Editing a minibinder against a Rhizobium DUF4440 domain-containing protein

Target, the DUF4440 domain-containing protein from Rhizobium: MTVEYELLEAERALYDAMVRKDIGALEGILHSDLIFVHSTALVEDRPAYLASVAANRYRYESIVPRPGGITRAYGDFALMSAEVDMNATLHVQVVLGWVREASRWLLVLRHAARIP

Starting binder: NPLSNLSPEKRREIERDVEELLREAVARLRARGVTFSEADLRELRAELFRQLAAGAFEGPMPEDAVIAARRWVARR

Backbone model:
């Protein structure tokens, strides 16, 4: 499998876990150094993000990346950028940062910006 | 119209979320010296309902609701 394909699989697993509020899956995806930047500029680290999920603070019905995104790999680090439709009605530009540790891609960055 | 497409069950779910979010946002803003009339509370409730029903919150709902409430207060 190509690195691009592995990263697309990791992205799909992330969004599925976010929609399902799957703490176990998220614990396997999120890096300990996570920086999660929301479209309002609120920043959460890994413990804060997981606490928000556990406290049912997110309402996501769907998270669907649009085709035509960008993937750039630099050894054990990678960036992905794509437009994403959240809840069918909210359109955001998302940048994801990944590090590969022990043959697993772990999320170190998520940054969302609203697209008007 | 997202509001006209809500099932009764979905509408009730959103209404319950809005009540909790309103309570928390108002409490946080009152702690910062903001006051609310009864009319303010009714209008803010409707605004939070509209935004939540439209799927407008990307972040954690309590934080997004406070931001929405602050913006509403600035415009009232």
């Amino acid at each position: 499998m190509t690195v691009e394909y592995e990263l697309l699989e990791a992205e799909r697993a992330l969004y599925d876990a976010m929609v399902r509020k799957d703490i176990g899956a998220l614990e396997g995806i999120l890096h300990s150094d996570l920086i999660f930047v929301h479209s309002t500029a609120l920043v959460e680290d890994r413990p804060a993000y997981l606490a928000s999920v556990a406290a049912n603070r997110y309402r996501y019905e769907s998270i669907v990346p649009r085709p035509g995104g960008i993937t750039r790999a630099y050894g054990d680090f990678a960036l992905m950028s794509a437009e994403v439709d959240m809840n069918a009605t909210l359109h955001v530009q998302v940048v994801l940062g990944w590090v590969r540790e022990a043959s697993r891609w772990l999320l170190v960055l998520r940054h969302a910006a609203r697209i008007p | 119209n997202p509001l006209s497409n809500l099932s009764p069950e979905k509408r009730r779910e959103i209404e319950r979320d809005v009540e909790e979010l309103l309570r928390e946002a108002v409490a946080r803003l009152r702690a910062r010296g903001v006051t609310f009339s009864e009319a303010d509370l009714r209008e803010l409730r409707a605004e939070l309902f509209r935004q939540l029903a439209a799927g407008a919150f990307e972040g954690p709902m309590p934080e997004d609701a406070v931001i929405a409430a602050r913006r509403w207060v600035a415009r009232r």

All structures and binding effects here are computed predictions, and none has been measured.

1. Under L52E, predicted affinity falls far below that of the starting binder, our first template. The binder's Leu52 packs against target Arg59, whereas the glutamate version has no reliable docked position. A carboxylate near arginine sounds attractive, but this spot may need a nonpolar side chain against the arginine's carbon stem.

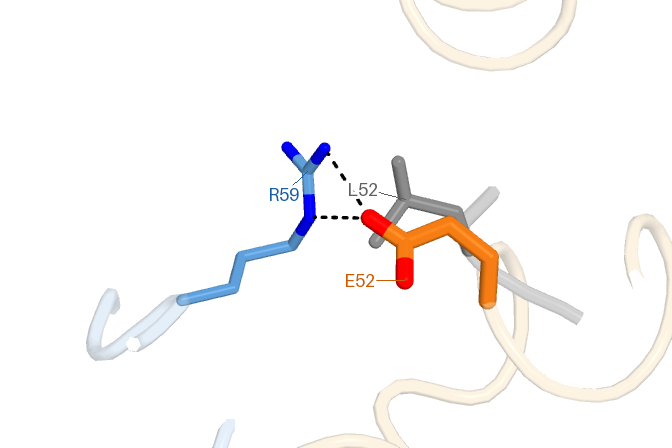
L52E beside target Arg59, with the old side chain gray, the new one orange and target residues blue. In every panel, a dashed line is a polar contact in that particular model; the discussion ignores those that don't recur across predictions.

2. E58R sharply reduces modelled engagement. The binder's loop residue Glu58 hydrogen-bonds to target His38 and Ser39, packs against Met86 and Leu90, and forms a salt bridge with Arg110. With arginine, no convincing complex emerges, plausibly because a longer, positive side chain cannot replace that network and would repel Arg110.

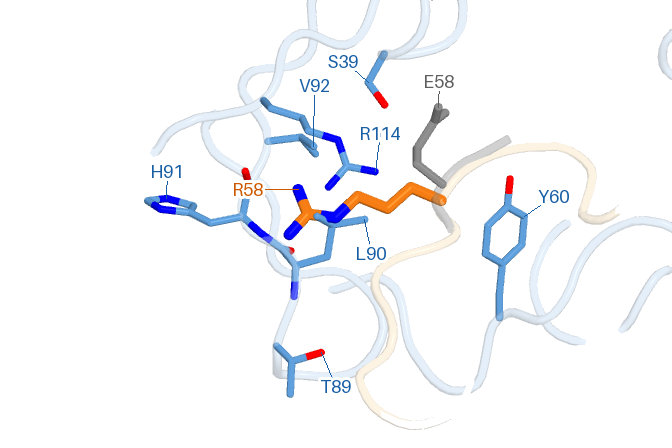
E58R overlaid on the template's pose, near target Ser39, Tyr60, Leu90 and Arg114.

3. The N5G/P60L variant is predicted to bind far worse than the template. Binder Asn5 has no lasting target contact, but Pro60, in the same loop as Glu58, nestles against target His38, Leu42, Arg57 and Tyr58. The variant's placement is uncertain. Losing the compact, rigid ring is the likelier cause, though the edits are not separated.

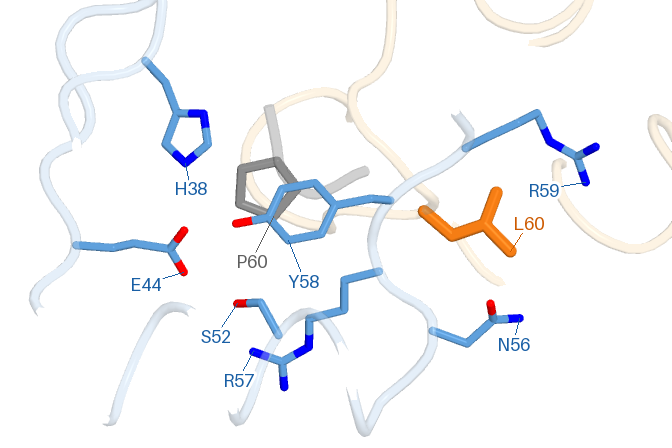
P60L overlaid on the template's pose, near target His38, Arg57 and Tyr58.

4. With L3A/M61L, predicted affinity goes up, and this becomes the template. Binder position 3 makes no steady contact either way. In helix 3, Leu61 keeps methionine's backbone hydrogen bond with target Arg57 and its packing on Arg59, but stops packing on Arg57. Elsewhere, binder Lys10 no longer sits close to the like-charged Arg59, while Glu13 loses its salt bridge to that residue and Glu58 its packing on target Ser39. Less repulsion may help, but these mixed changes do not clearly explain the gain.

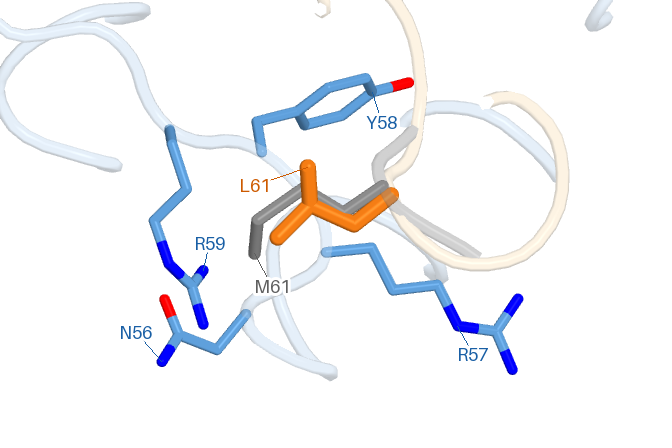
M61L with target Asn56, Arg57, Tyr58 and Arg59.

5. A54G/P60A cuts predicted engagement heavily. In the template, Ala54 in helix 2 makes a backbone hydrogen bond to target Thr89, and Pro60 sits against target His38 and Tyr58. The variant finds no dependable binding mode. Both edits remove carbon and free the backbone, which could loosen the binding loop.

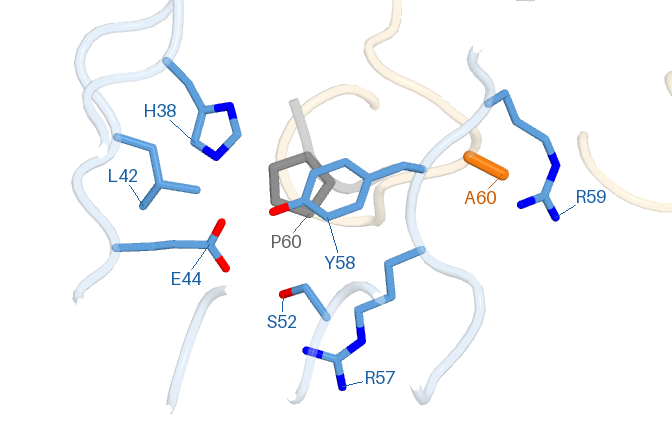
P60A overlaid on the template's pose, near target His38, Leu42 and Tyr58.

6. In the model, L52Y/L61Y badly underperforms the template. Binder Leu52 now only grazes target Arg59, while Leu61 packs on it and bonds to the backbone of target Arg57. The double tyrosine cannot be placed with confidence. Aromatic rings can stack on arginine, but these may be too bulky here.

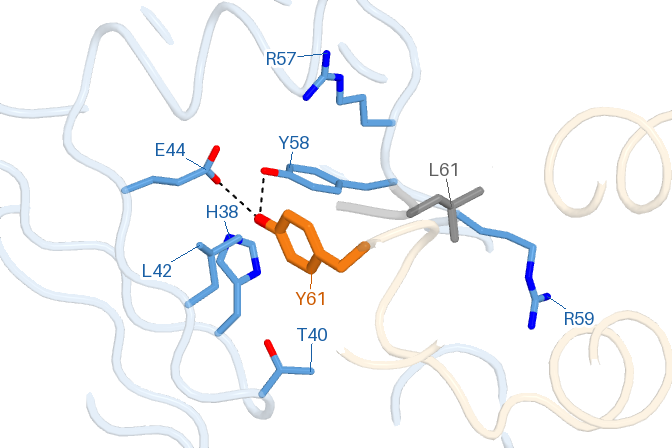
L61Y near target Leu42, Arg57, Tyr58 and Arg59.

7. Under P2N/A54G, expected affinity drops steeply. Binder Pro2 brushes target Thr89 and Asn2 makes no stable contact, while Gly54 retains alanine's backbone hydrogen bond to Thr89. So small a contact change does not explain the loss, although glycine may weaken helix 2. Since this variant still docks, P60A probably contributed to the lost pose in design 5.

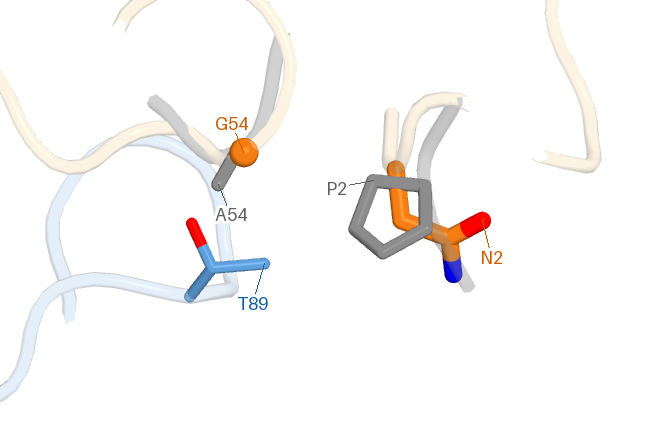
A54G and P2N with target Thr89.

8. A54Y/G55L leaves computed engagement greatly reduced. Binder Ala54 and Gly55 use their backbones to hydrogen-bond to target Thr89 and Asn87, respectively. With the larger side chains, docking becomes unreliable, perhaps because they obstruct the close approach these bonds require.

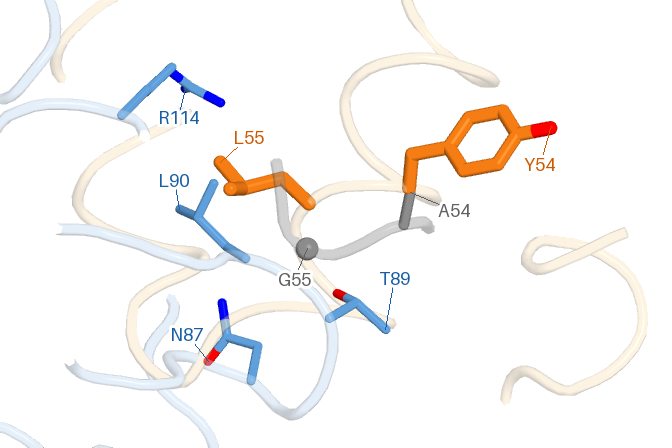
G55L and A54Y overlaid on the template's pose, near target Asn87, Thr89 and Leu90.

9. The E63N variant outperforms the template in predicted binding and replaces it. In binder helix 3, Glu63 packs on target Leu42, and Asn63 keeps that contact while adding a hydrogen bond to target Thr40. The shorter, neutral amide can both donate and accept hydrogen bonds, which probably suits the threonine better. As a lone edit, it earns the credit.

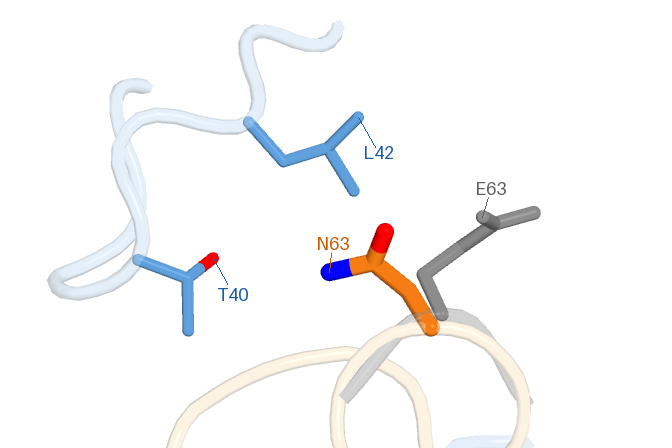
E63N with target Thr40 and Leu42.

10. With G55L/I67F, modelled affinity goes down a long way. The template's Gly55 bonds to target Asn87, and Ile67 in helix 3 packs on target Thr40. The variant has no well-defined pose. Either larger side chain could crowd the interface, and G55L also features in design 8, so phenylalanine cannot be judged separately.

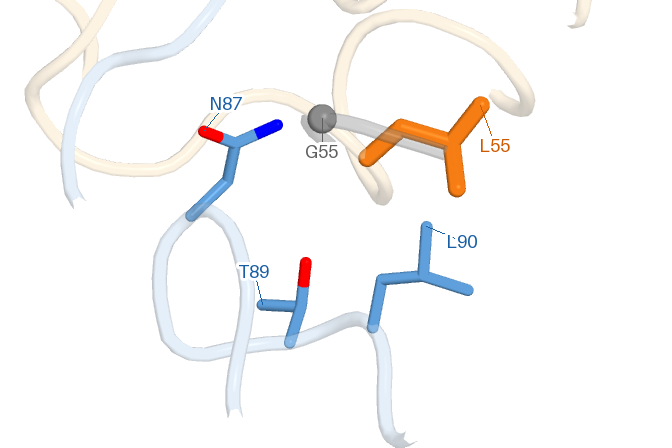
G55L overlaid on the template's pose, near target Asn87, Thr89 and Leu90.

11. The predicted effect of G55Q/E58D is a large loss of engagement. Neither binder Gly55's bond to target Asn87 nor Glu58's network can be traced in the uncertain complex. Aspartate keeps the charge but is one carbon shorter, so it may not reach target His38, Ser39 and Arg110 together. Glutamine at 55 could equally be responsible.

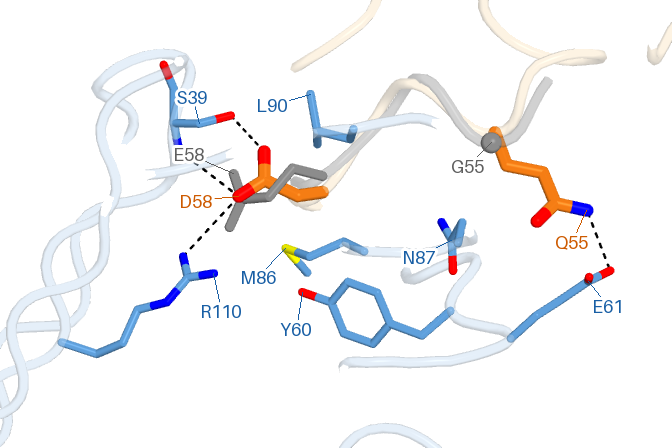
E58D and G55Q near target Ser39, Asn87 and Arg110.

12. Q51I/I67S is expected to bind much less well than the template. Binder Gln51, in helix 2, has no persistent target contact, while Ile67 rests on target Thr40. The variant does not settle into a credible complex. Serine offers little nonpolar surface for that packing, though isoleucine at 51 might also disturb its helix.

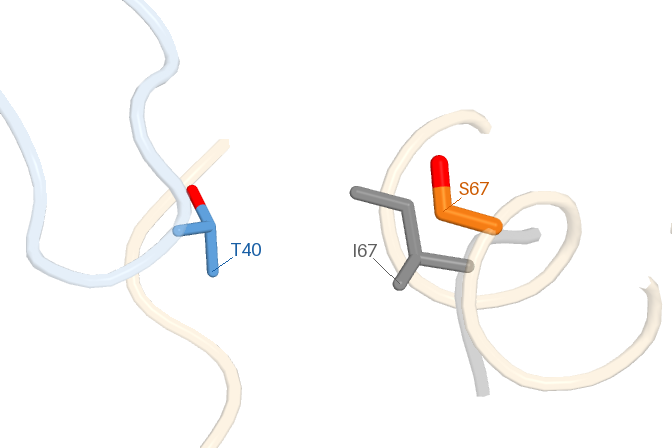
I67S beside target Thr40.

13. Under L52G/P62F, computed affinity plunges. The template's Leu52 packs on target Arg59, and Pro62, early in helix 3, packs on target Arg57. No trustworthy pose remains. Glycine removes a nonpolar side chain and phenylalanine replaces a small, rigid ring with a bulky one, so either could spoil the fit along these arginines.

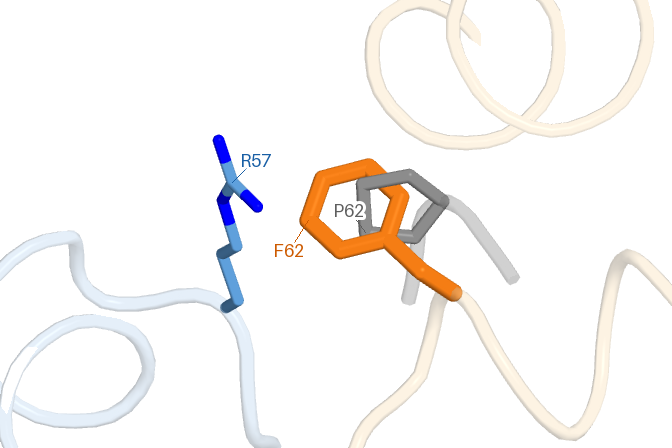
P62F beside target Arg57.

14. D64E/I67V improves predicted engagement and becomes the template. In binder helix 3, Asp64 only skims target Thr40, whereas Glu64 packs on it and forms a salt bridge with target Arg114. Val67 preserves isoleucine's packing on Thr40. Binder Glu58 also gains packing on target Arg110, while Pro60 loses its packing on target Arg57. Glutamate's extra reach is an appealing explanation, but valine's share is unknown.

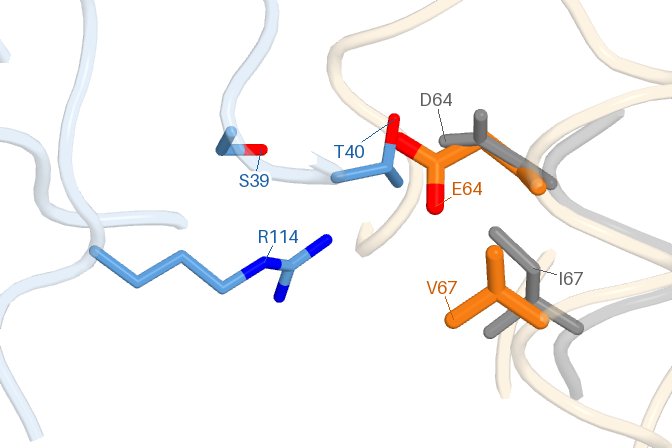
D64E and I67V with target Ser39, Thr40 and Arg114.

15. The G59S/P62L variant falls far short of the template in modelled binding. The binder's loop residue Gly59 lightly contacts target His38, Arg57 and Tyr58, and Pro62 lies against Arg57. The variant's binding position is unresolved. Glycine permits unusual backbone angles and proline restricts them, so these edits may reshape the turn into helix 3.

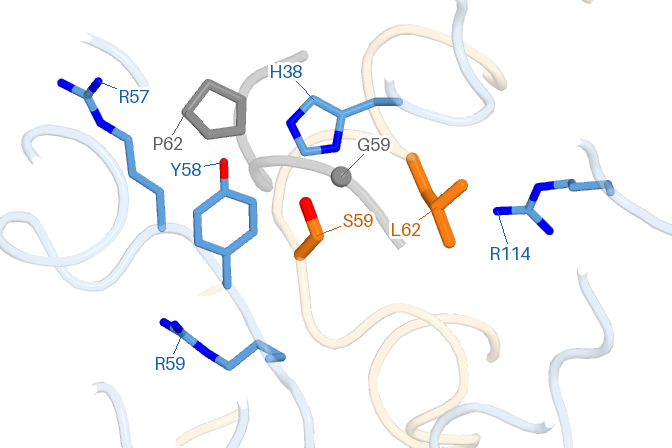
G59S and P62L overlaid on the template's pose, near target His38, Arg57 and Tyr58.

16. With E58F/E64D, predicted affinity goes down sharply. The template's Glu58 and Glu64 form salt bridges with target Arg110 and Arg114, respectively, and the variant yields no dependable complex. Phenylalanine cannot supply a carboxylate's polar contacts. Since earlier templates dock with Asp64, E58F is the stronger suspect.

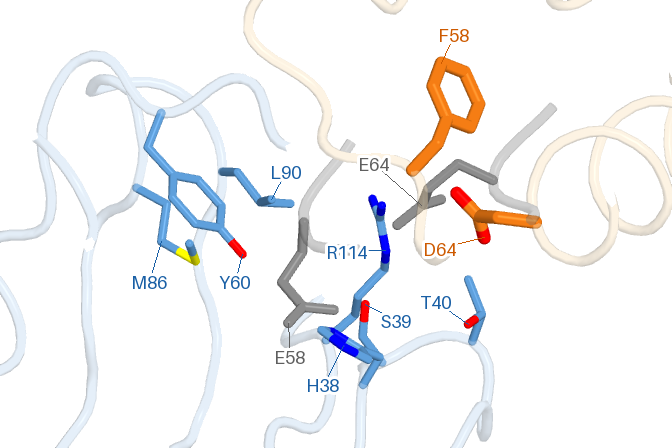
E58F and E64D overlaid on the template's pose, near target His38, Thr40 and Arg114.

17. G55N greatly reduces predicted engagement. In place of glycine's backbone bond to target Asn87, binder Asn55 hydrogen-bonds to target Glu61 and Asn87, packs on Asn87 and makes a backbone bond to Thr89. However, binder Glu58 loses its backbone bond to target Tyr60 and its packing on Arg110, binder Asn63 loses its bond to target Thr40, and binder Lys10 again lies near target Arg59. A side chain here seems to shift the wider interface, which would also fit the leucine and glutamine variants.

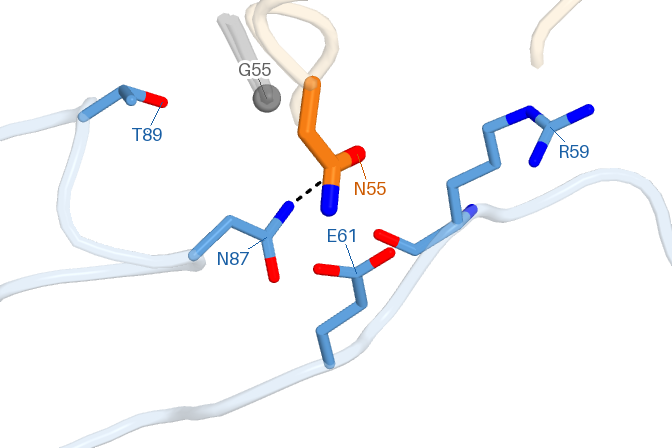
G55N with target Arg59, Glu61, Asn87 and Thr89.

The best design is number 14, carrying L3A/M61L/E63N/D64E/I67V. It has a confidently modelled interface and is predicted to bind far better than the starting binder.

Final binder: NPASNLSPEKRREIERDVEELLREAVARLRARGVTFSEADLRELRAELFRQLAAGAFEGPLPNEAVVAARRWVARR

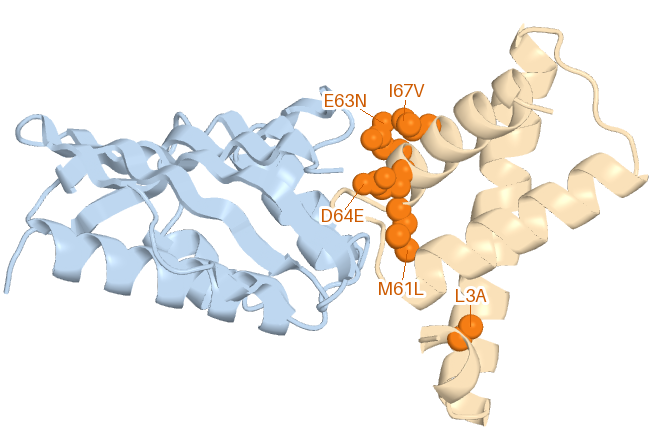
The final complex, with the target pale blue, the binder pale orange and side chains that differ from the start as orange spheres.

For this target, the predictions favor preserving the binder's central loop. Glu58 supplies the charge and reach for target His38, Ser39 and Arg110, and Gly55 appears to need its lack of a side chain beside target Asn87. Ala54, Gly59, Pro60 and Pro62 are also worth keeping, although they were only changed in pairs.

Around target Arg59, the models favor leucines at binder positions 52 and 61, with Asp17 providing a salt bridge; binder Lys10 pairs with target Glu61. Along helix 3, they favor a neutral amide at 63 and a small nonpolar side chain at 67 against target Thr40, plus a glutamate at 64 that reaches target Arg114. On these predictions, avoid an acid at 52, charge reversal at 58 and extra bulk in the loop, even when it adds local hydrogen bonds.